# Mutating a minibinder against an Eggerthellaceae PIN domain nuclease

The target was a PIN domain nuclease from Eggerthellaceae, possibly one domain of a larger protein.

Target sequence: MGALVDTNVVIDALADRGEWADDAKSLLFLASQGKAHLAVSGSTLTDIYYLVNRYVYHDKARSLQVVSILLDSLSVADVGFGECLRGAHSGIRDFEDAVVAEAARRAGLDYIVTRNERDYRGSEVPVISPGAYLKKLLG

Starting minibinder: SGAEFARERAAKLGRLRTQASDLRSLIAQIDAVDHPDFDRDKAKAQSYLAQTEALIKNAEDSGEIPVIPRPLSMQALLLVDASEKKIREFLQ

In silico complex, binder last:
């Protein structure tokens, strides 16, 4: 069983952001232990670098360290021509979210983990909250 | 190739040294605040730092590419981020 985590879930963990931070941190830690198969899209990694550099660290070396740690523990769902083309004709409202959903589908992932489930309305891949997915992994 | 080995070793050591630097910086920030709310954060940071420094020393002594434990790196990252945020909010 595997899932794509969207950008906000990763940032919630890294920035200790709000009520979702603890669940997001637990998911990333399980992935680092090899106890969860989590993926990010390729575009998510560049977004994470940008956001942590601009709003958290203001430091390239620390921001690249985050990318390295994520690449060690998470898989990357590829985004190519097909994902962009299918995303452009998707029923999902935001193009970026549509591309993320297509990357998850192509990678054969079982879920998209997000705290904004409505953003992925119309996704062929099931959508689940961080807390609900964590409960599913822990039994 | 020997060039690929050297690049990978340098990259992995660089990551460990950045991790150690971040943990040392956190410990220094906690010491400056000097408040018991950070005692557990400091104990964790000291433990992760000791493990990180041992990995650096082992790689330096052996000449080998260090194996960076993924749970250690993830926990160090999450601790540093959470504790530094907690310090900023405490000082406001």

Every structure and outcome here is a computed prediction, and none was measured in an assay.

## Ala82Ser

Ala82Ser improved the modelled interface and became the current lead. Like alanine, the serine in the binder's third helix rested against the target's loop residue Asp16. Elsewhere, binder Arg70 gained a hydrogen bond to the backbone of target Ser32, while binder Lys85 stopped packing on Asp16. A small polar group may suit this acidic neighbour, but the contacts did not establish why.

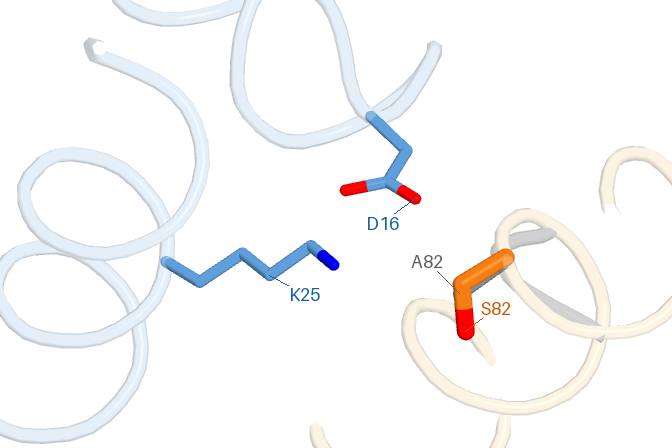
Ala82Ser near target Asp16 and Lys25, with the old side chain gray, the new one orange and target residues blue. In every panel, a dashed line is a polar contact in that particular model; a bond that most other predictions lack is treated as absent in the text.

## Ala6Glu

With Ala6Glu, predicted binding was essentially unchanged, and the mutation was not kept. Neither side chain at this first-helix position made steady contact with the target, so the added charge probably had little to act on.

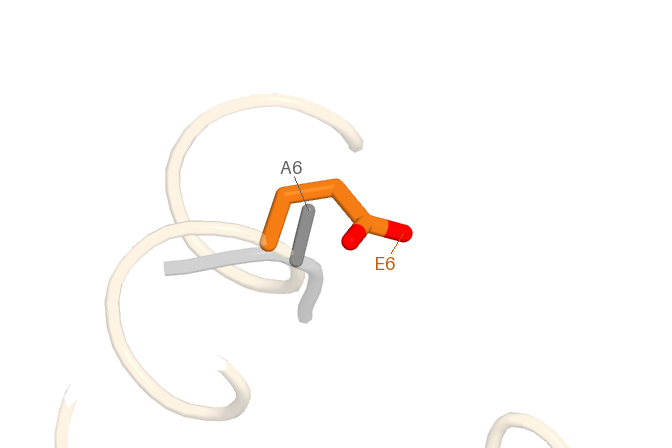
Ala6Glu, with no target residue close enough to draw.

## Met74Ile

Met74Ile was strongly disfavored by the calculation, which could no longer place the binder reliably. The third-helix methionine had lain against target Leu28, Ser32 and Ile69. Isoleucine is also hydrophobic but is shorter and branches near the backbone, so the site may need methionine's reach and flexibility.

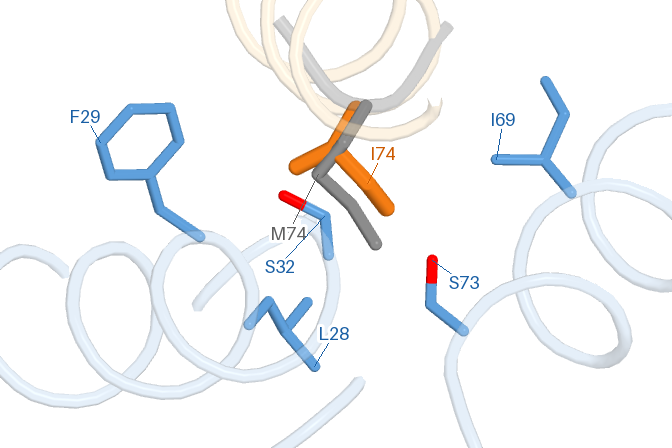
Met74Ile beside target Leu28, Phe29, Ser32, Ile69 and Ser73.

## Leu77Phe

Leu77Phe greatly reduced predicted binding and left the binder's placement uncertain. Leucine, one helical turn beyond Met74, had fitted against target Leu14, Val66 and Ile69. This aliphatic patch may accommodate a rigid aromatic ring poorly.

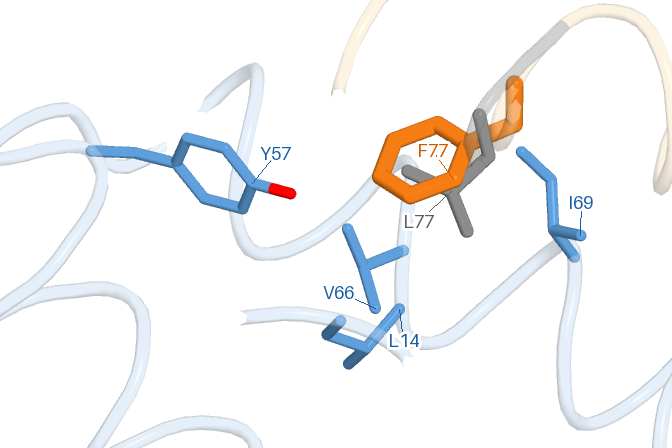
Leu77Phe among target Leu14, Tyr57, Val66 and Ile69.

## Thr18Met

The calculation rated Thr18Met about level with the current lead, which stayed in place. In the first helix, threonine had touched target Gln65, and the longer methionine reached Ala61 too. Meanwhile, binder Asp22 stopped packing against target Arg62, so the gain and loss may have cancelled.

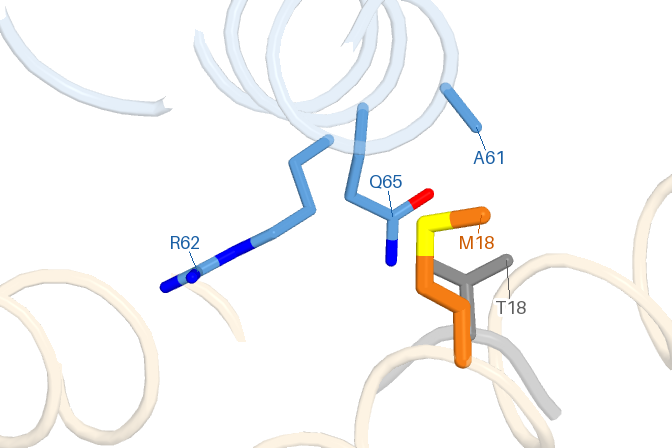
Thr18Met near target Ala61, Arg62 and Gln65.

## Thr18Ser, Pro71Leu and Met74Arg

Together, Thr18Ser, Pro71Leu and Met74Arg made the modelled interface deteriorate severely, and no dependable complex emerged. Binder Thr18 had contacted target Gln65, and binder Pro71 had sat against target Ser32 and Gln33. Putting a charge where Met74 met target Leu28 and Ile69 was a plausible cause, although losing the rigid proline could also have mattered.

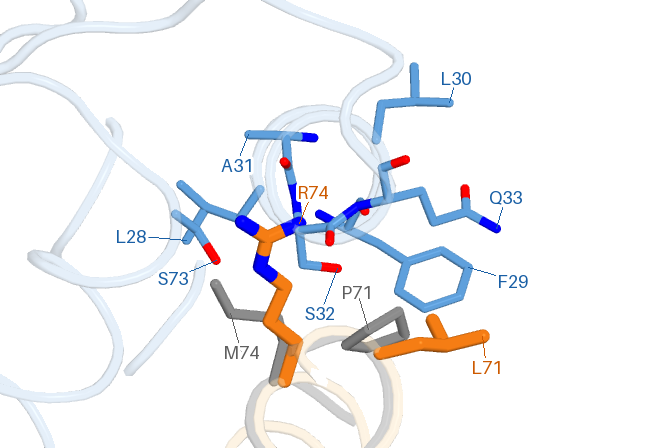
Met74Arg and Pro71Leu laid onto the earlier design's pose, near target residues Leu28 through Gln33 and Ser73.

## Arg70Tyr

Predicted binding was sharply reduced by Arg70Tyr, with no convincing binding arrangement. The third-helix arginine had packed against target Ser32 and Asp72 and donated a hydrogen bond to the Ser32 backbone. Tyrosine probably could not replace a flexible, positive side chain between a backbone carbonyl and an acidic residue.

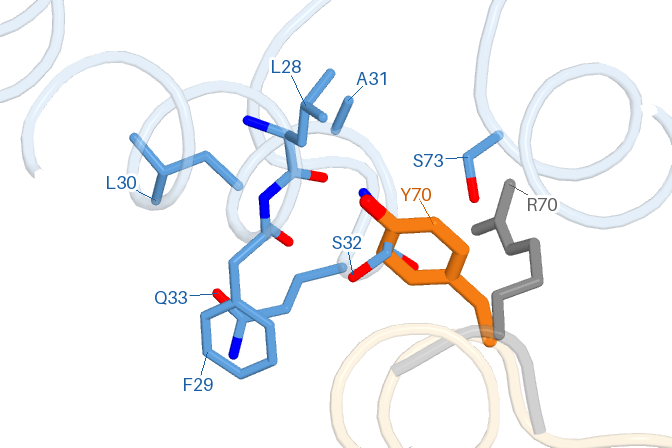
Arg70Tyr laid onto the earlier design's pose, near target residues Leu28 through Gln33 and Ser73.

## Ser47Ala

Ser47Ala left predicted binding about the same and was not carried forward. This second-helix position had no steady target contact with either residue. Binder Arg70 lost its hydrogen bond to the target's Ser32 backbone, suggesting that this bond alone did not account for the arginine's value.

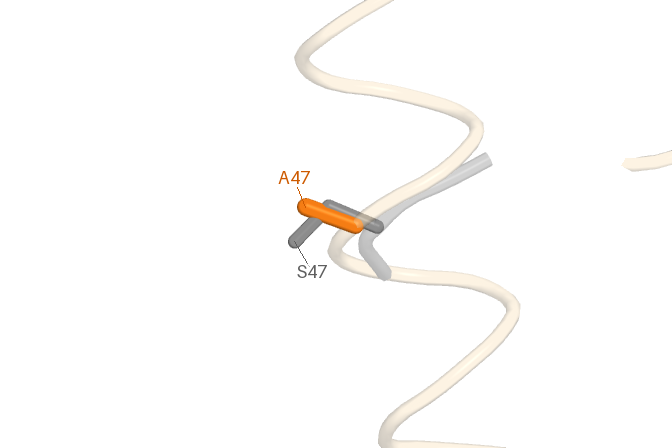
Ser47Ala, with no target residue within drawing distance.

## Ser25Glu and Asp81Asn

The pair Ser25Glu and Asp81Asn was favored by the calculation and joined Ser82 in the current lead. Position 25, in the first helix, made no steady target contact before or after. In the third helix, Asp81 had packed on target Leu14 and Tyr57 and hydrogen-bonded to Tyr57. Asparagine kept the Tyr57 interactions and exchanged the Leu14 packing for a hydrogen bond to its backbone, which an amide can donate and a carboxylate cannot. Removing charge beside these largely nonpolar residues may have helped, but neither mutation was tested alone.

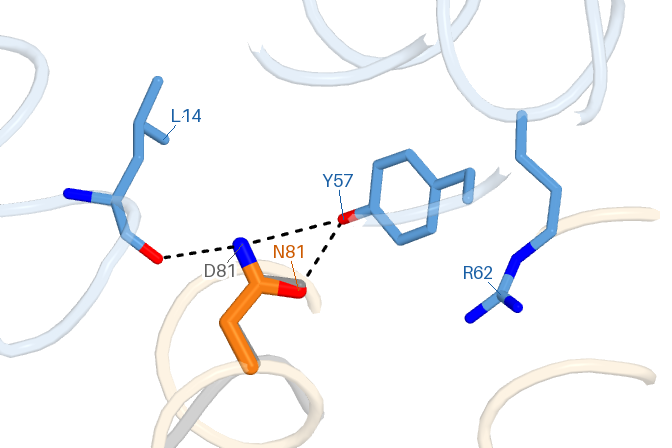
Asp81Asn beside target Leu14, Tyr57 and Arg62.

## Asn81Met

Asn81Met made little difference to predicted binding, so asparagine stayed. Methionine replaced the hydrogen bonds to target Leu14 and Tyr57 with packing against Leu14 and Val56. Binder Arg70 also lost its bond to the target's Ser32 backbone, and binder Glu84 its salt bridge to target Arg62. Nonpolar contact apparently compensated, suggesting that position 81 accepted quite different neutral side chains.

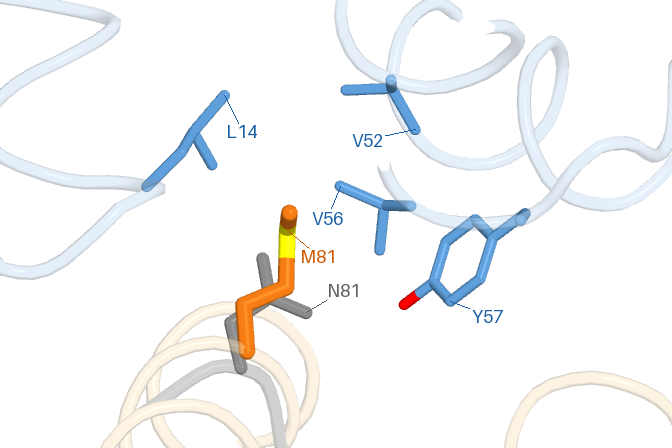
Asn81Met among target Leu14, Val52, Val56 and Tyr57.

## Arg15Ile and Arg70Val

The modelled interface deteriorated badly with Arg15Ile and Arg70Val, leaving no trustworthy placement. In the first helix, Arg15 had formed a salt bridge with target Asp72, packed on Gln65 and Ser68, and hydrogen-bonded through its own backbone to Gln65. Binder Arg70 had bonded to the backbones of target Ser32 and Asp72. Stripping both positive charges from around Asp72 was a likely cause, though their separate effects were unknown.

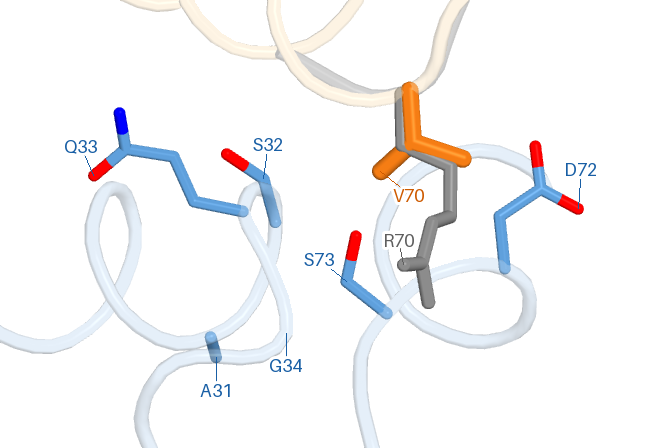
Arg70Val laid onto the earlier design's pose, near target Ala31 through Gly34, Asp72 and Ser73.

## Arg15Val, Leu77Tyr and Glu84Met

Combining Arg15Val, Leu77Tyr and Glu84Met reduced predicted binding drastically, and the complex could not be modelled with confidence. Valine and methionine could not keep the salt bridges from binder Arg15 to target Asp72 and from binder Glu84 to target Arg62. Tyrosine also brought a ring and a hydroxyl to the target's Leu14, Val66 and Ile69 patch. Any of these might have contributed.

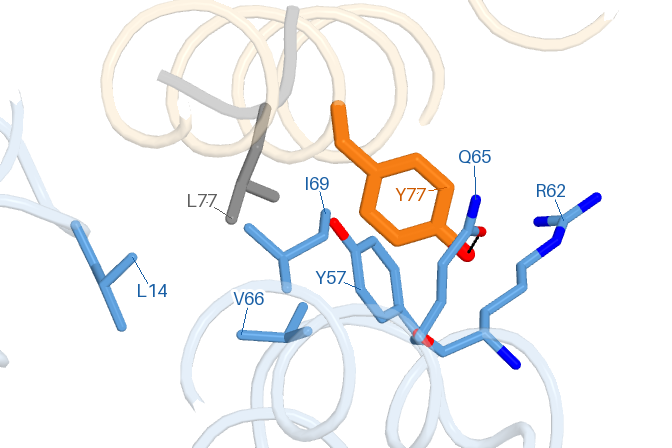
Leu77Tyr with target Leu14, Tyr57, Arg62, Gln65, Val66 and Ile69.

## Arg15Glu, Gln75Val and Lys85Arg

The mutant carrying Arg15Glu, Gln75Val and Lys85Arg was heavily disfavored by the calculation and had no reliable orientation. In the third helix, Gln75 had rested on target Phe29, and Lys85 had bonded to the backbone of target Asp16. Reversing the charge at position 15 could have turned attraction to target Asp72 into repulsion, though that effect was not isolated.

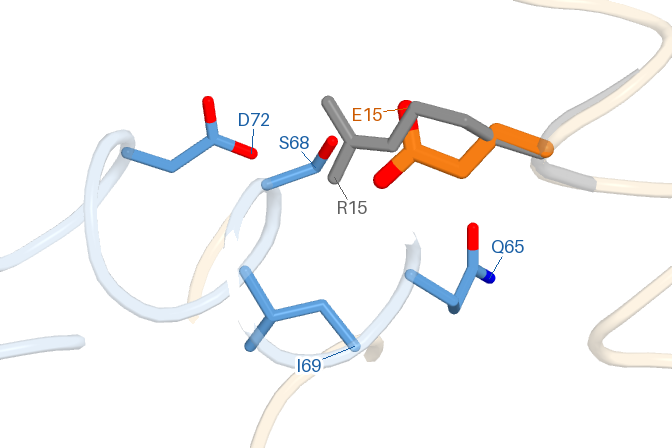
Arg15Glu laid onto the earlier design's pose, near target Gln65, Ser68, Ile69 and Asp72.

## Asp22Lys, Leu77Tyr and Leu78Ile

With Asp22Lys, Leu77Tyr and Leu78Ile, predicted binding was much reduced and the binder's position became uncertain. Lysine put a positive charge where binder Asp22 had paired with target Arg62. Tyrosine again replaced Leu77, and isoleucine reshaped a side chain that had touched target Ala13, Leu14 and Lys25. Charge repulsion and poor packing were both plausible.

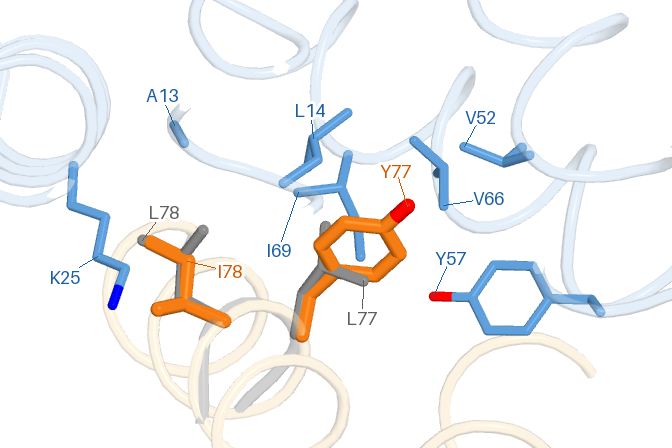
Leu77Tyr and Leu78Ile laid onto the earlier design's pose, near target Ala13, Leu14, Lys25, Val52, Tyr57, Val66 and Ile69.

## Arg70Gly and Leu78Ile

Arg70Gly with Leu78Ile reduced predicted binding, though less severely than the preceding mutant. Glycine only grazed target Ser32, giving up arginine's hydrogen bonds and its contact with target Asp72. Isoleucine kept target Lys25 but lost Ala13 and Leu14. Both positions covered less of the target, so either could have been responsible.

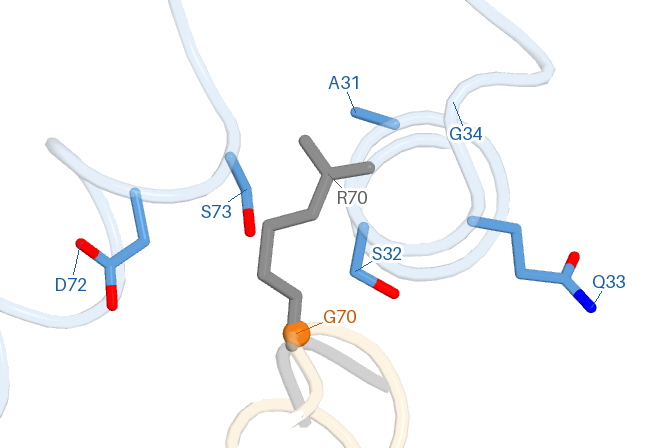
Arg70Gly near target Ala31 through Gly34, Asp72 and Ser73.

## Thr18Met, Asp22Thr and Leu78Phe

The modelled interface improved with Thr18Met, Asp22Thr and Leu78Phe, and all three entered the current lead. Methionine again touched target Ala61 and Gln65, while threonine packed against target Arg62 in place of a salt bridge. Phenylalanine kept target Ala13 and Lys25 and exchanged Leu14 for Leu28. Elsewhere, binder Pro71 reached target Phe29, and binder Lys85 bonded to the backbone of target Ala15.

Thr18Met alone had made little difference on an earlier lead. The gain may therefore have come from the ring fitting this nonpolar surface, from Thr22, or from the combination.

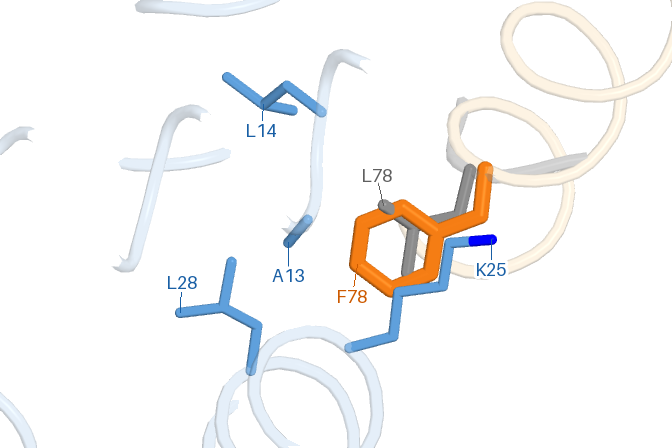
Leu78Phe among target Ala13, Leu14, Lys25 and Leu28.

## Leu77Phe alongside Phe78

On the current lead, Leu77Phe greatly reduced predicted binding. The ring kept leucine's contacts with target Leu14, Val66 and Ile69 and added Tyr57. However, binder Ser73 lost target Ile69, and binder Lys85 lost its bond to the target's Ala15 backbone. The extra bulk may have unsettled the helix, which would fit the poor outcome of every mutant with an aromatic residue here.

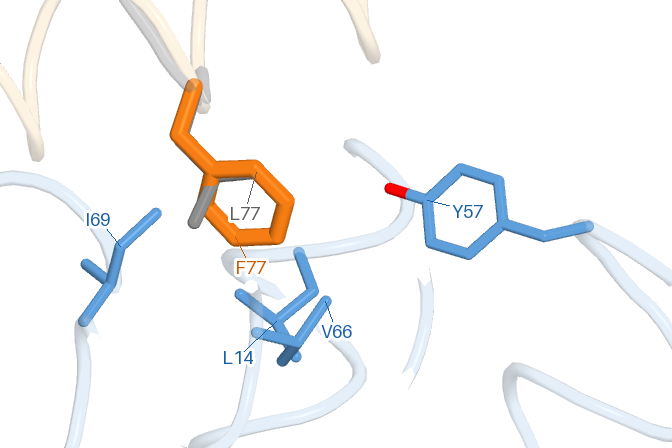
Leu77Phe against target Leu14, Tyr57, Val66 and Ile69.

## Arg15His and Arg70Asp

The calculation strongly disfavored Arg15His with Arg70Asp, and the binder adopted a different pose. Histidine left target Gln65, Ser68 and Asp72 for the target's Asp22, Lys25, Ser26 and Phe29, while the new aspartate made no steady target contact. Replacing both arginines, one with an acid, probably removed an anchor around target Asp72.

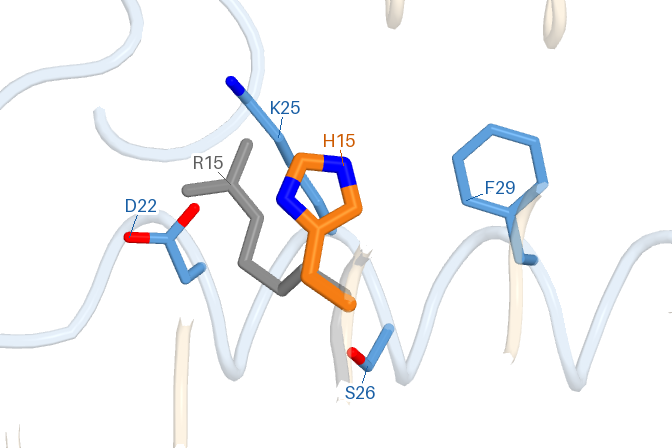
Arg15His with the old binder laid onto the new pose, near target Asp22, Lys25, Ser26 and Phe29.

## The final design

The best design carried Thr18Met, Asp22Thr, Ser25Glu, Leu78Phe, Asp81Asn and Ala82Ser. Its interface was modelled with confidence, and predicted binding was greatly improved over the start.

Final sequence: SGAEFARERAAKLGRLRMQASTLRELIAQIDAVDHPDFDRDKAKAQSYLAQTEALIKNAEDSGEIPVIPRPLSMQALFLVNSSEKKIREFLQ

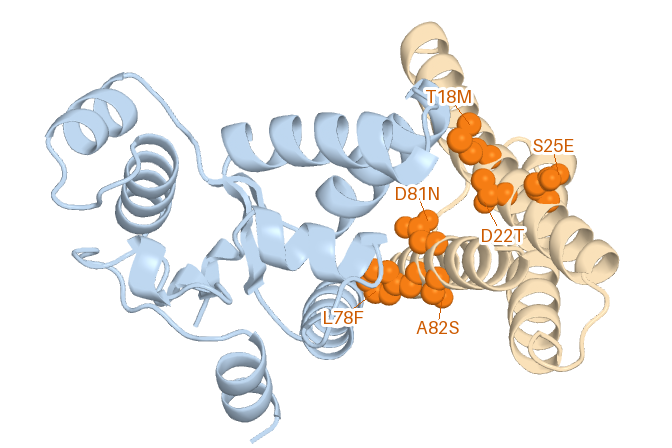
The whole final complex, with the target pale blue, the binder pale orange and side chains that differ from the start as orange spheres.

## What this target wants from a binder

The predictions favored a hydrophobic centre on the binder's third helix: flexible Met74 against target Leu28 and Ile69, and Leu77 against target Leu14, Val66 and Ile69. They disfavored isoleucine at 74 and aromatic rings at 77. Position 78 accepted phenylalanine against target Ala13, Lys25 and Leu28, whereas isoleucine there appeared only in disfavored combinations.

Around target Asp72, the predictions favored keeping binder Arg15 and Arg70. Every mutant that replaced either fared worse, although only position 70 was tested alone.

At the margins, the calculation favored serine at binder position 82 beside target Asp16, and accepted neutral asparagine or methionine at 81. The first helix tolerated methionine at 18 and, in combination, threonine at 22, so the latter position's salt bridge to target Arg62 appeared dispensable. Single changes away from the interface, at 6 and 47, offered no predicted benefit.